Lecture notes: substitutions in a nanobody against a VRR-NUC domain protein

Target, the bacterial VRR-NUC domain-containing protein: MNGSSEKAIVGKILRFLNALPGCVARKRWGGGMGVAGDPDITGCLCGHHLEFEVKRPGEQPTVLQAKRLEEWRQAGAVVAVVTSVEEVRSILASEGLLEADGAETS

Starting binder, a nanobody, numbered like the target straight along the chain: QVQLQESGGGLVQAGGSLRLSCAVSGISVSIFFMYWYRQAPGKQRELVAIIQINGITIYADSAKGRFTISRDNTKNTVYLQMDNLKPEDTAVYYCNALRRRQNYWGQGTQVTVSS

Predicted complex (target, then binder):
Amino acid sequence: MNGSSEKAIVGKILRFLNALPGCVARKRWGGGMGVAGDPDITGCLCGHHLEFEVKRPGEQPTVLQAKRLEEWRQAGAVVAVVTSVEEVRSILASEGLLEADGAETS
Amino acid sequence: QVQLQESGGGLVQAGGSLRLSCAVSGISVSIFFMYWYRQAPGKQRELVAIIQINGITIYADSAKGRFTISRDNTKNTVYLQMDNLKPEDTAVYYCNALRRRQNYWGQGTQVTVSS
Repeated sequence: MNGSSEKAIVGKILRFLNALPGCVARKRWGGGMGVAGDPDITGCLCGHHLEFEVKRPGEQPTVLQAKRLEEWRQAGAVVAVVTSVEEVRSILASEGLLEADGAETS
Repeated sequence: QVQLQESGGGLVQAGGSLRLSCAVSGISVSIFFMYWYRQAPGKQRELVAIIQINGITIYADSAKGRFTISRDNTKNTVYLQMDNLKPEDTAVYYCNALRRRQNYWGQGTQVTVSS
């Protein structure tokens, strides 16, 4: 187990996402006005809403986090639980949202 | 011609177990988010479990601790192991595959749990 903290993983994912053309991503602020269990990262990539819950490898989302992810997914967001930049990359590629080997974003 | 075919449903006594299978053809389960949903008579369809393309599993409150979703990429099949079944688990269970604009559903399999 190569143990980056959850905070470190979130930071790496944000740097990756914000480096993508057409992407803005932010860490969701979880202060007293936030919604309990909402995903850690919210963003938009070329008009597609992104919602990612970040966990260390081997950790699971709470029941509340799972509920929030499903709410966002039903609303049309690209939603996933992820533990690394590579997992985010793979998911976005699967959604056809990355320029990988000539893939288009529009 | 994508096909998702659920099997393994039936009648079981409370406390019992069933294993549902979703055999998939026409697409690879390894590149789709795979879901189990259920719908009881008179109720809205609800999420039961998810297995993501990265292998992470996610469970609804009703399923956590009792149900296990899994995937066998060589058989192109997704499973739902259901343990300690309760009458409240009685429903039609649906397999669903989702990737971008591709959203495929099976026809469902009935699970009936008697007290």

Every structure and every outcome described here was computed, and none of it was measured at the bench.

1. The first round made three substitutions in the starting sequence, I53G/I56M/R99D: two in CDR2 and one in CDR3. Binding to the target under this combination was predicted to be severely impaired, so the starting design stayed the parent sequence. In the parent, Ile53 lay against the target's Ile91 and Ile56 against its Val81, while the side chain of Arg99 hydrogen-bonded to both the backbone and the side chain of the target's Ser94. The variant gave no pose reliable enough to show what replaced these contacts. Glycine has no side chain to offer Ile91, and aspartate reverses the charge of arginine, so either could have contributed, but the round cannot separate the three.

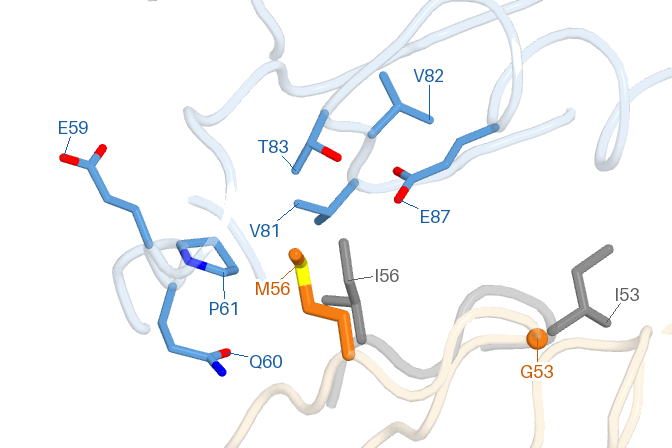
Close-up of I53G and I56M, with the old side chains in gray, the new ones in orange and the target's Glu59, Gln60, Pro61, Val81, Val82, Thr83 and Glu87 in blue. Throughout, dashed lines are the polar contacts of just the one model drawn; the text goes by what most predictions agree on, which may be fewer bonds.

2. The next substitution was Y59F, near the end of CDR2. For this variant, the predicted affinity for the target was about the same as the parent's, and Tyr59 was kept. Tyrosine and phenylalanine alike only grazed the target's Ala66. Elsewhere, the binder's Lys64 lost its packing on the target's Val63, and Arg100 lost its packing on Gly96. The substitution removes only a hydroxyl, and that group was probably doing little for binding.

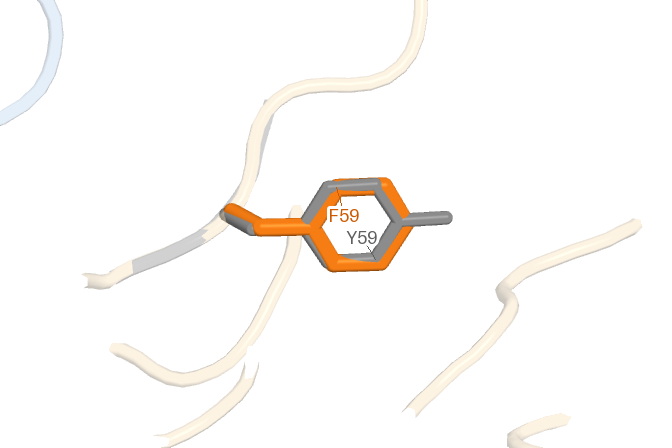
Close-up of Y59F, with no target residue close enough to be drawn.

3. I56V then trimmed a CDR2 side chain by one carbon. What happened to predicted binding was that it went down, plainly though not drastically, so Ile56 remained. Both isoleucine and valine packed on the target's Val81. Around them, the binder's Arg99 gained packing on Ser94, but the side chain of Arg100 lost its hydrogen bond to the backbone of the target's Glu95. The likeliest reading is that the smaller valine covers less of a nonpolar spot.

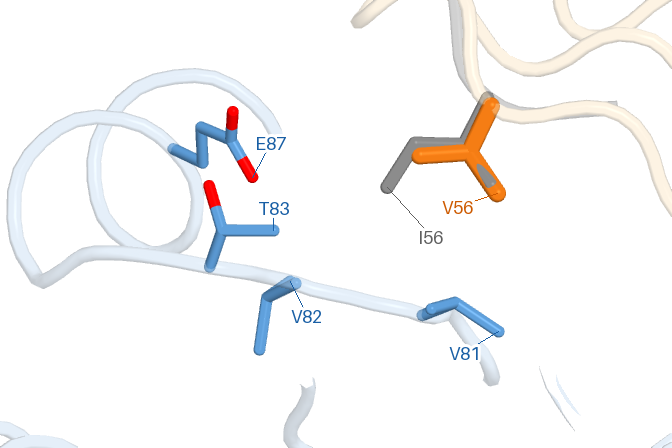
Close-up of I56V, with the target's Val81, Val82, Thr83 and Glu87.

4. F33K exchanged an aromatic ring in CDR1 for a long, positively charged side chain. Incorporating it was predicted to reduce affinity by a large margin, and the parent sequence was unchanged. Phe33 had been packed against the target's Ala80 and Ile91, both nonpolar. No trustworthy pose emerged for the lysine variant, so its contacts cannot be described. A charged group is presumably a poor partner for those two residues.

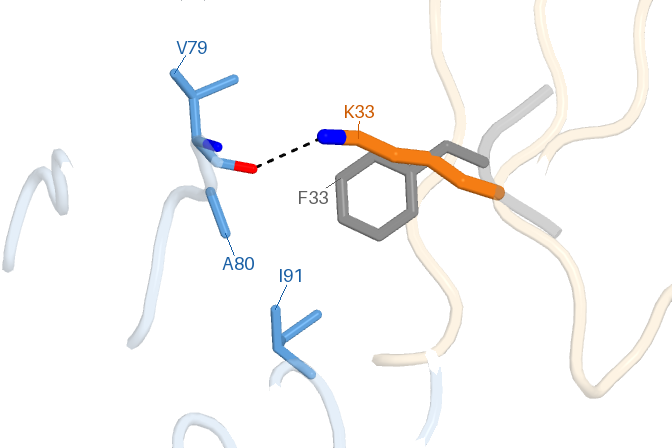
Close-up of F33K, with the target's Val79, Ala80 and Ile91.

5. Q52F put a phenylalanine in CDR2 where the parent had glutamine. Binding to the target under Q52F was predicted to be badly impaired, and Gln52 was retained. Its side chain had packed on the target's Ala80 and Val81 and had also hydrogen-bonded to the backbone of Val81. The model did not place the variant with confidence. Phenylalanine can pack but cannot form a side-chain hydrogen bond of this kind, which may be why the exchange was so costly.

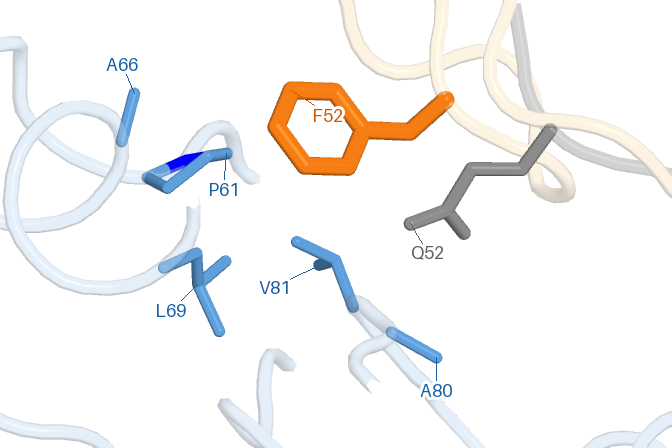
Close-up of Q52F, with the target's Pro61, Ala66, Leu69, Ala80 and Val81.

6. I58L, also in CDR2, swapped one nonpolar side chain for another of the same size and different branching. This variant's predicted affinity for the target was higher than the parent's, and Leu58 was carried forward into a new parent sequence. Isoleucine had packed on the target's Pro61, Ala66 and Val81, and leucine packed on the same three. The contacts therefore do not explain the gain. A better fit of leucine's shape is possible, but it is only an inference.

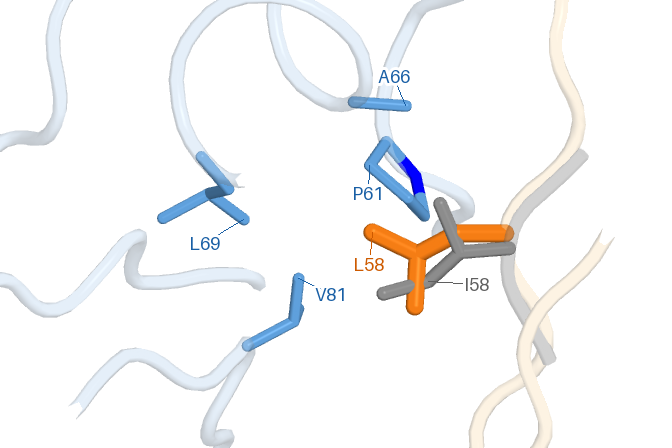
Close-up of I58L, with the target's Pro61, Ala66, Leu69 and Val81.

7. F33Q/I56N/Y59F was then built on the Leu58 parent, altering one CDR1 position and two in CDR2. What happened to predicted binding with this trio was that it fell sharply, and none of the three was kept. In the parent, Phe33 packed on the target's Ala80, Ile56 packed on Val81, and Tyr59 merely brushed Val63 and Ala66. The new side chains had no dependable placement. Y59F had looked neutral alone in the earlier parent, so suspicion falls on the two polar amides that replaced nonpolar groups, though the round does not divide the blame between them.

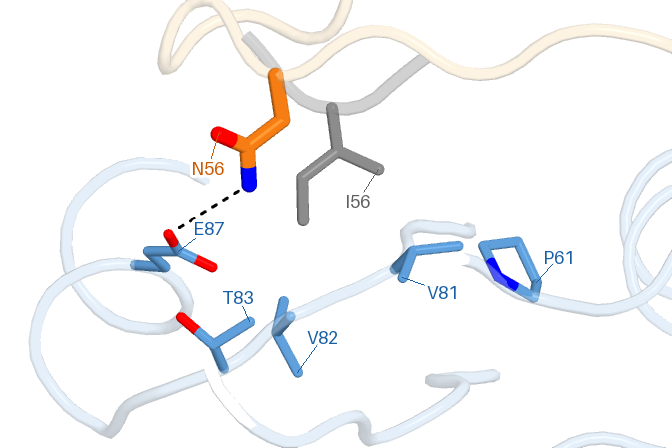
Close-up of I56N, with the target's Pro61, Val81, Val82, Thr83 and Glu87.

8. Y35E replaced a CDR1 tyrosine with a negatively charged glutamate. Incorporating it was predicted to cut affinity heavily, so Tyr35 stayed. The tyrosine had packed on the target's Arg73, whereas the glutamate only just reached it. Opposite charges might have been expected to help here, yet the prediction went the other way. It seems that the broad aromatic ring matters more against this arginine than a negative charge does.

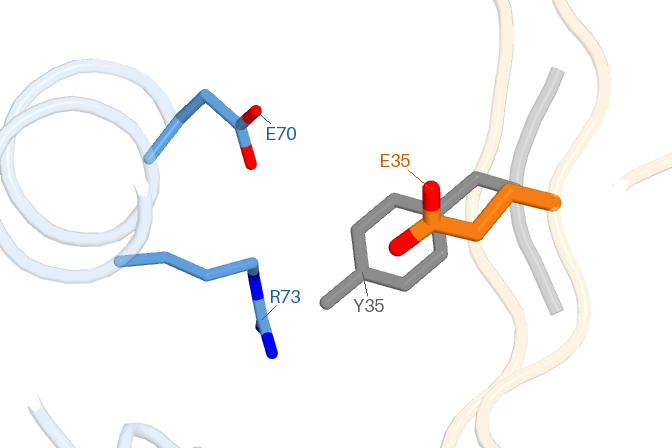
Close-up of Y35E, with the target's Glu70 and Arg73.

9. L98I was a conservative change in CDR3, from one branched nonpolar side chain to another. Binding to the target under L98I was predicted to be preserved, with no meaningful difference, and Leu98 stayed in the parent sequence. Leucine had packed on the target's Arg73, while isoleucine touched it only lightly. Loosening this contact carried no visible penalty, which suggests that it contributed little.

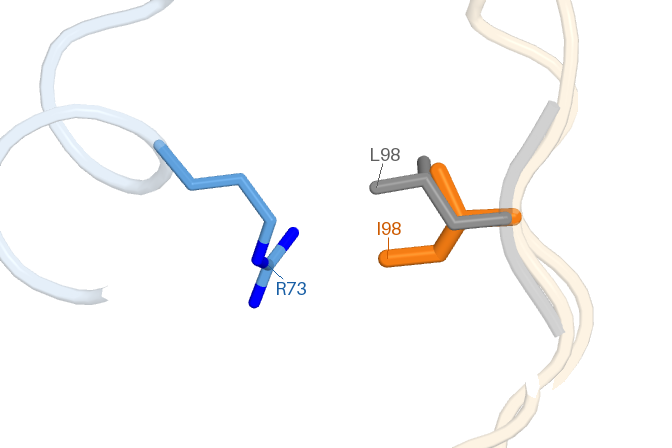
Close-up of L98I, with the target's Arg73.

10. F33Y returned to CDR1 and added a single hydroxyl to the phenylalanine ring. The variant's predicted affinity for the target was far lower than the parent's, and Phe33 was retained. In the parent the ring packed on the target's Ala80; the tyrosine variant yielded no pose that could be relied on. Because the hydroxyl is the only difference, it is probably what this nonpolar site accommodates poorly.

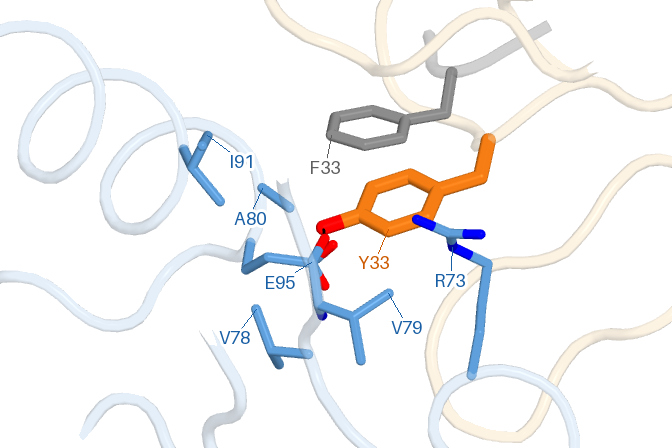
Close-up of F33Y, with the target's Arg73, Val78, Val79, Ala80, Ile91 and Glu95.

11. Y35W/N54D/Y59Q combined one CDR1 substitution with two in CDR2. What happened to predicted binding was a steep drop, and all three were discarded. Tyr35 had packed on the target's Arg73. Asn54 had hydrogen-bonded through its side chain to the backbone of Val81 and to Glu87, also packing on Glu87, and Tyr59 had only skimmed Val63 and Ala66. The variant's own contacts could not be read with any confidence. N54D places a negative charge beside the target's negatively charged Glu87, a plausible source of repulsion, but no single substitution can be held responsible.

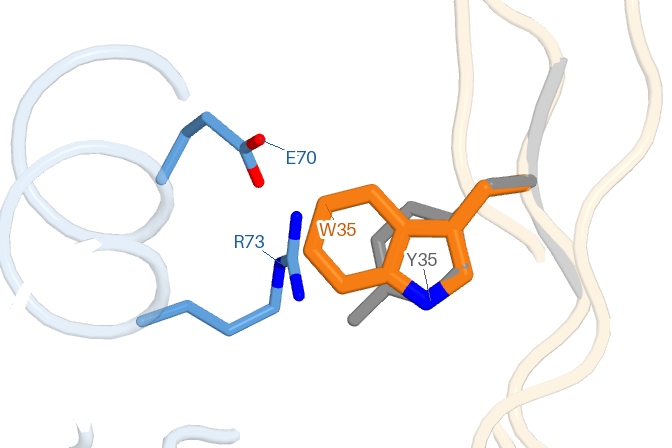
Close-up of Y35W, with the variant laid onto the earlier design's pose and the target's Glu70 and Arg73 drawn.

12. T57Y enlarged a small CDR2 side chain into a large aromatic one. Incorporating it was predicted to reduce affinity, a plain loss rather than a collapse, and Thr57 was kept. Threonine and tyrosine alike made only glancing contact with the target's Gln60 and Pro61. The extra size evidently won no firmer hold, and the listed contacts do not show where the loss arose.

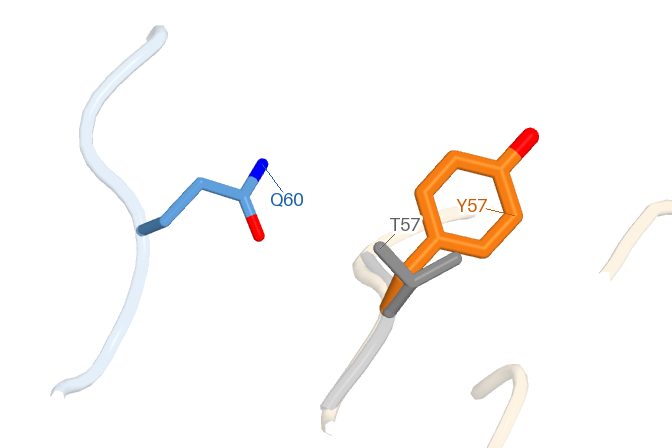
Close-up of T57Y, with the target's Gln60.

13. F33N placed a short, polar amide at the CDR1 position already seen with lysine, glutamine and tyrosine. Binding to the target under F33N was predicted to be severely impaired, leaving the parent sequence as it was. The packing of Phe33 on the target's Ala80 had no readable replacement, since the variant's pose was uncertain. Asparagine offers polarity where the target offers a nonpolar surface, which probably explains at least part of the result.

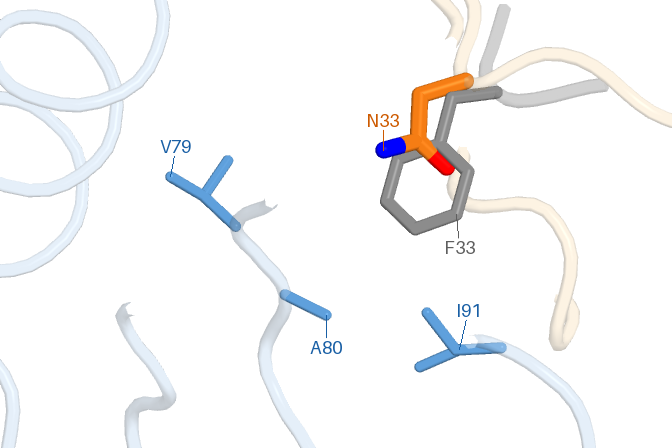
Close-up of F33N, with the target's Val79, Ala80 and Ile91.

14. I31S/L98I/R99S changed one residue in CDR1 and two neighbors in CDR3. The variant's predicted affinity for the target was higher than the parent's, and all three substitutions were carried forward. Ile31 had barely met the target's Ser94, and Ser31 made no lasting contact. Ile98 again touched Arg73 more lightly than leucine had. Ser99 gave up both of Arg99's hydrogen bonds to Ser94 and just grazed Glu95, while the neighboring Arg100 gained packing on the target's His48 and Leu97. Those new contacts may account for the gain. L98I had been neutral alone, but I31S and R99S were not tested separately, so the credit remains shared.

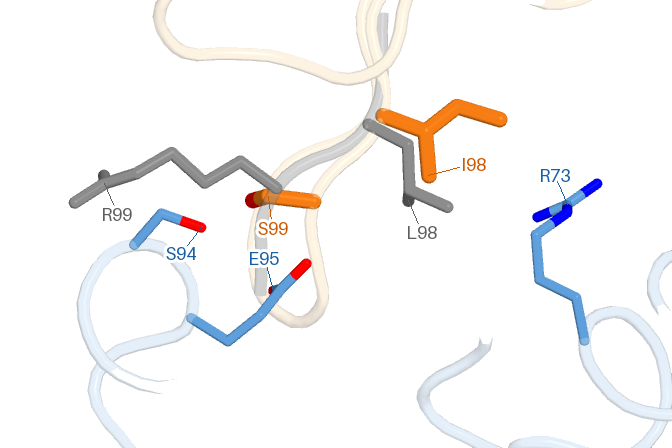
Close-up of R99S and L98I, with the target's Arg73, Ser94 and Glu95.

15. N96S shortened a polar side chain at the start of CDR3. What happened to predicted binding was that it went up, and Ser96 joined the parent sequence. Neither asparagine nor serine held any steady contact with the target. Two contacts elsewhere were even lost: a hydrogen bond from the binder's Tyr35 to the target's Arg73, and the packing of Arg100 on Glu95. The contacts therefore leave the improvement unexplained; an effect on the loop itself is possible but not shown.

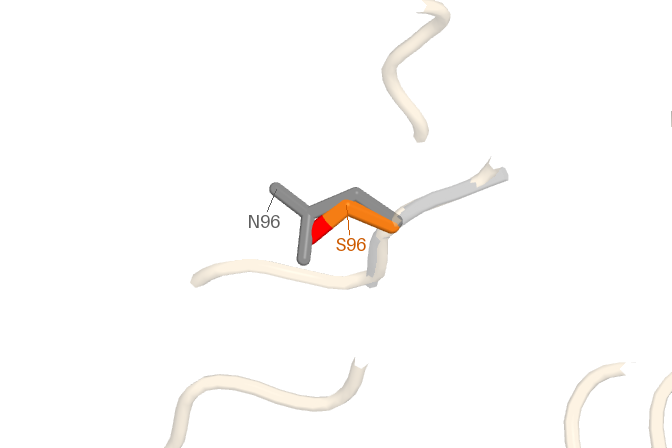
Close-up of N96S, with no target residue close enough to be drawn.

16. F33T brought a small side chain, part methyl and part hydroxyl, to CDR1 in the updated parent. Incorporating it was predicted not to alter affinity appreciably, and Phe33 stayed. The phenylalanine had packed on the target's Ala80 and Ile91, whereas threonine held neither steadily. The binder's Ile53 gained packing on Ser90, which may have compensated in part. This tolerance contrasts with the losses under lysine, tyrosine and asparagine, but those were tried in earlier parents, and the contacts do not settle why threonine differed.

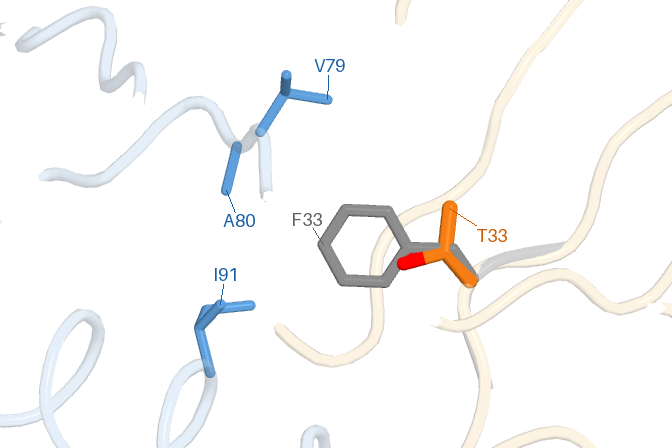
Close-up of F33T, with the target's Val79, Ala80 and Ile91.

17. Y35L tested a nonpolar side chain without a ring at the CDR1 position facing the target's Arg73. Binding to the target under Y35L was predicted to be greatly impaired, and Tyr35 was kept. Leucine touched Arg73 only faintly where tyrosine had packed on it. The binder's Tyr37 gained a hydrogen bond to Gln74 and Arg100 gained packing on Glu95, but Phe33 lost its packing on Ile91. As with glutamate, losing the aromatic ring is the likely problem.

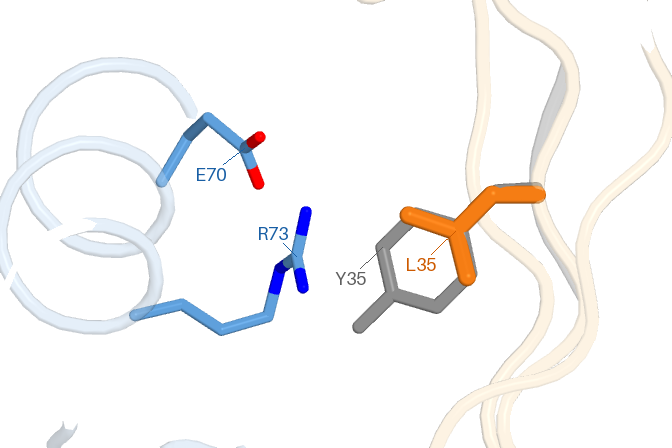
Close-up of Y35L, with the target's Glu70 and Arg73.

18. S99Y put a large aromatic side chain into CDR3 in place of the recently introduced serine. The variant's predicted affinity for the target was far lower than the parent's, so Ser99 remained. Serine had only grazed the target's Glu95, and the tyrosine could not be placed with confidence. Size alone is not a sufficient explanation, because the starting design carried a large arginine here; tyrosine may simply suit the altered loop badly.

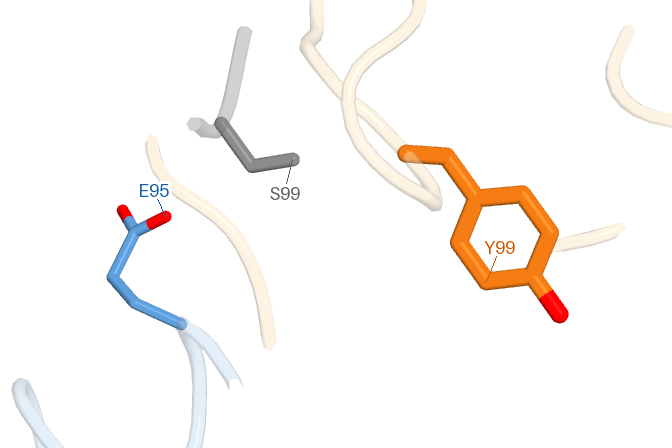
Close-up of S99Y, with the variant laid onto the earlier design's pose and the target's Glu95 drawn.

The best design overall was therefore the parent sequence reached with N96S. It carries I31S, I58L, N96S, L98I and R99S, and its predicted affinity was far higher than that of the starting design.

Final design: QVQLQESGGGLVQAGGSLRLSCAVSGISVSSFFMYWYRQAPGKQRELVAIIQINGITLYADSAKGRFTISRDNTKNTVYLQMDNLKPEDTAVYYCSAISRRQNYWGQGTQVTVSS

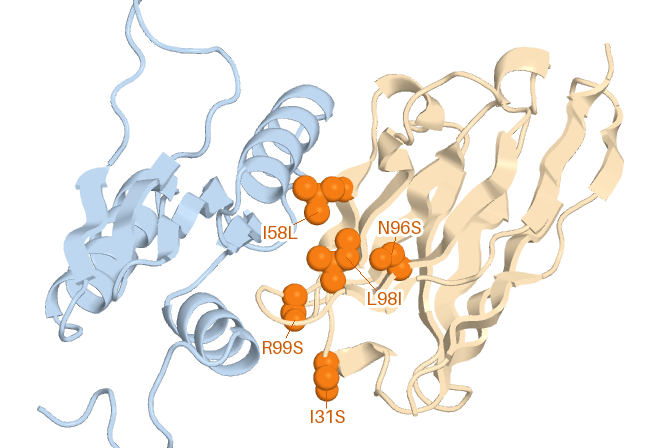
The whole final complex, with the target in pale blue, the binder in pale orange and the side chains that differ from the start as orange spheres.

What this target wants from a binder, as far as the predictions go, is a nonpolar core with a few well-placed polar contacts. The core faces the target's Pro61, Ala66, Ala80, Val81 and Ile91. Position 58 favored leucine over isoleucine, and position 56 favored isoleucine over the smaller valine; methionine and asparagine at 56 appeared only in failed combinations. Ile53 packs on Ile91, and its replacement by glycine was likewise tested only in company. At position 33, phenylalanine served well and threonine was tolerated in the later parent, while lysine, tyrosine and asparagine are best avoided. Glutamine there is suspect, but was not isolated.

Around that core, the predictions favored tyrosine at position 35, against the target's Arg73. Glutamate and leucine both failed there, and tryptophan was never tried alone. Gln52 is worth keeping for its mix of packing and hydrogen bonding to Val81, which phenylalanine did not replace. Asn54 bonds to Val81 and Glu87, and an added negative charge beside Glu87 looks risky, though unproven. Arg100 reaches His48, Val78, Leu97 and Glu95 in the final model, but it was never substituted, so its importance is inferred from contacts alone. The same holds for the framework residues Tyr37, Leu47, Asp61 and Lys64.

At the edges, bulk brought no benefit: tyrosine was unfavorable at positions 57 and 99. Serine at 96 helped without touching the target, and serine at 31 and 99 belonged to a favorable combination. Position 59 accepted tyrosine or phenylalanine equally, as position 98 did leucine or isoleucine. The predictions thus favor preserving the nonpolar core and the Tyr35 contact first, then looking for gains in small changes to CDR3, including at residues that never meet the target.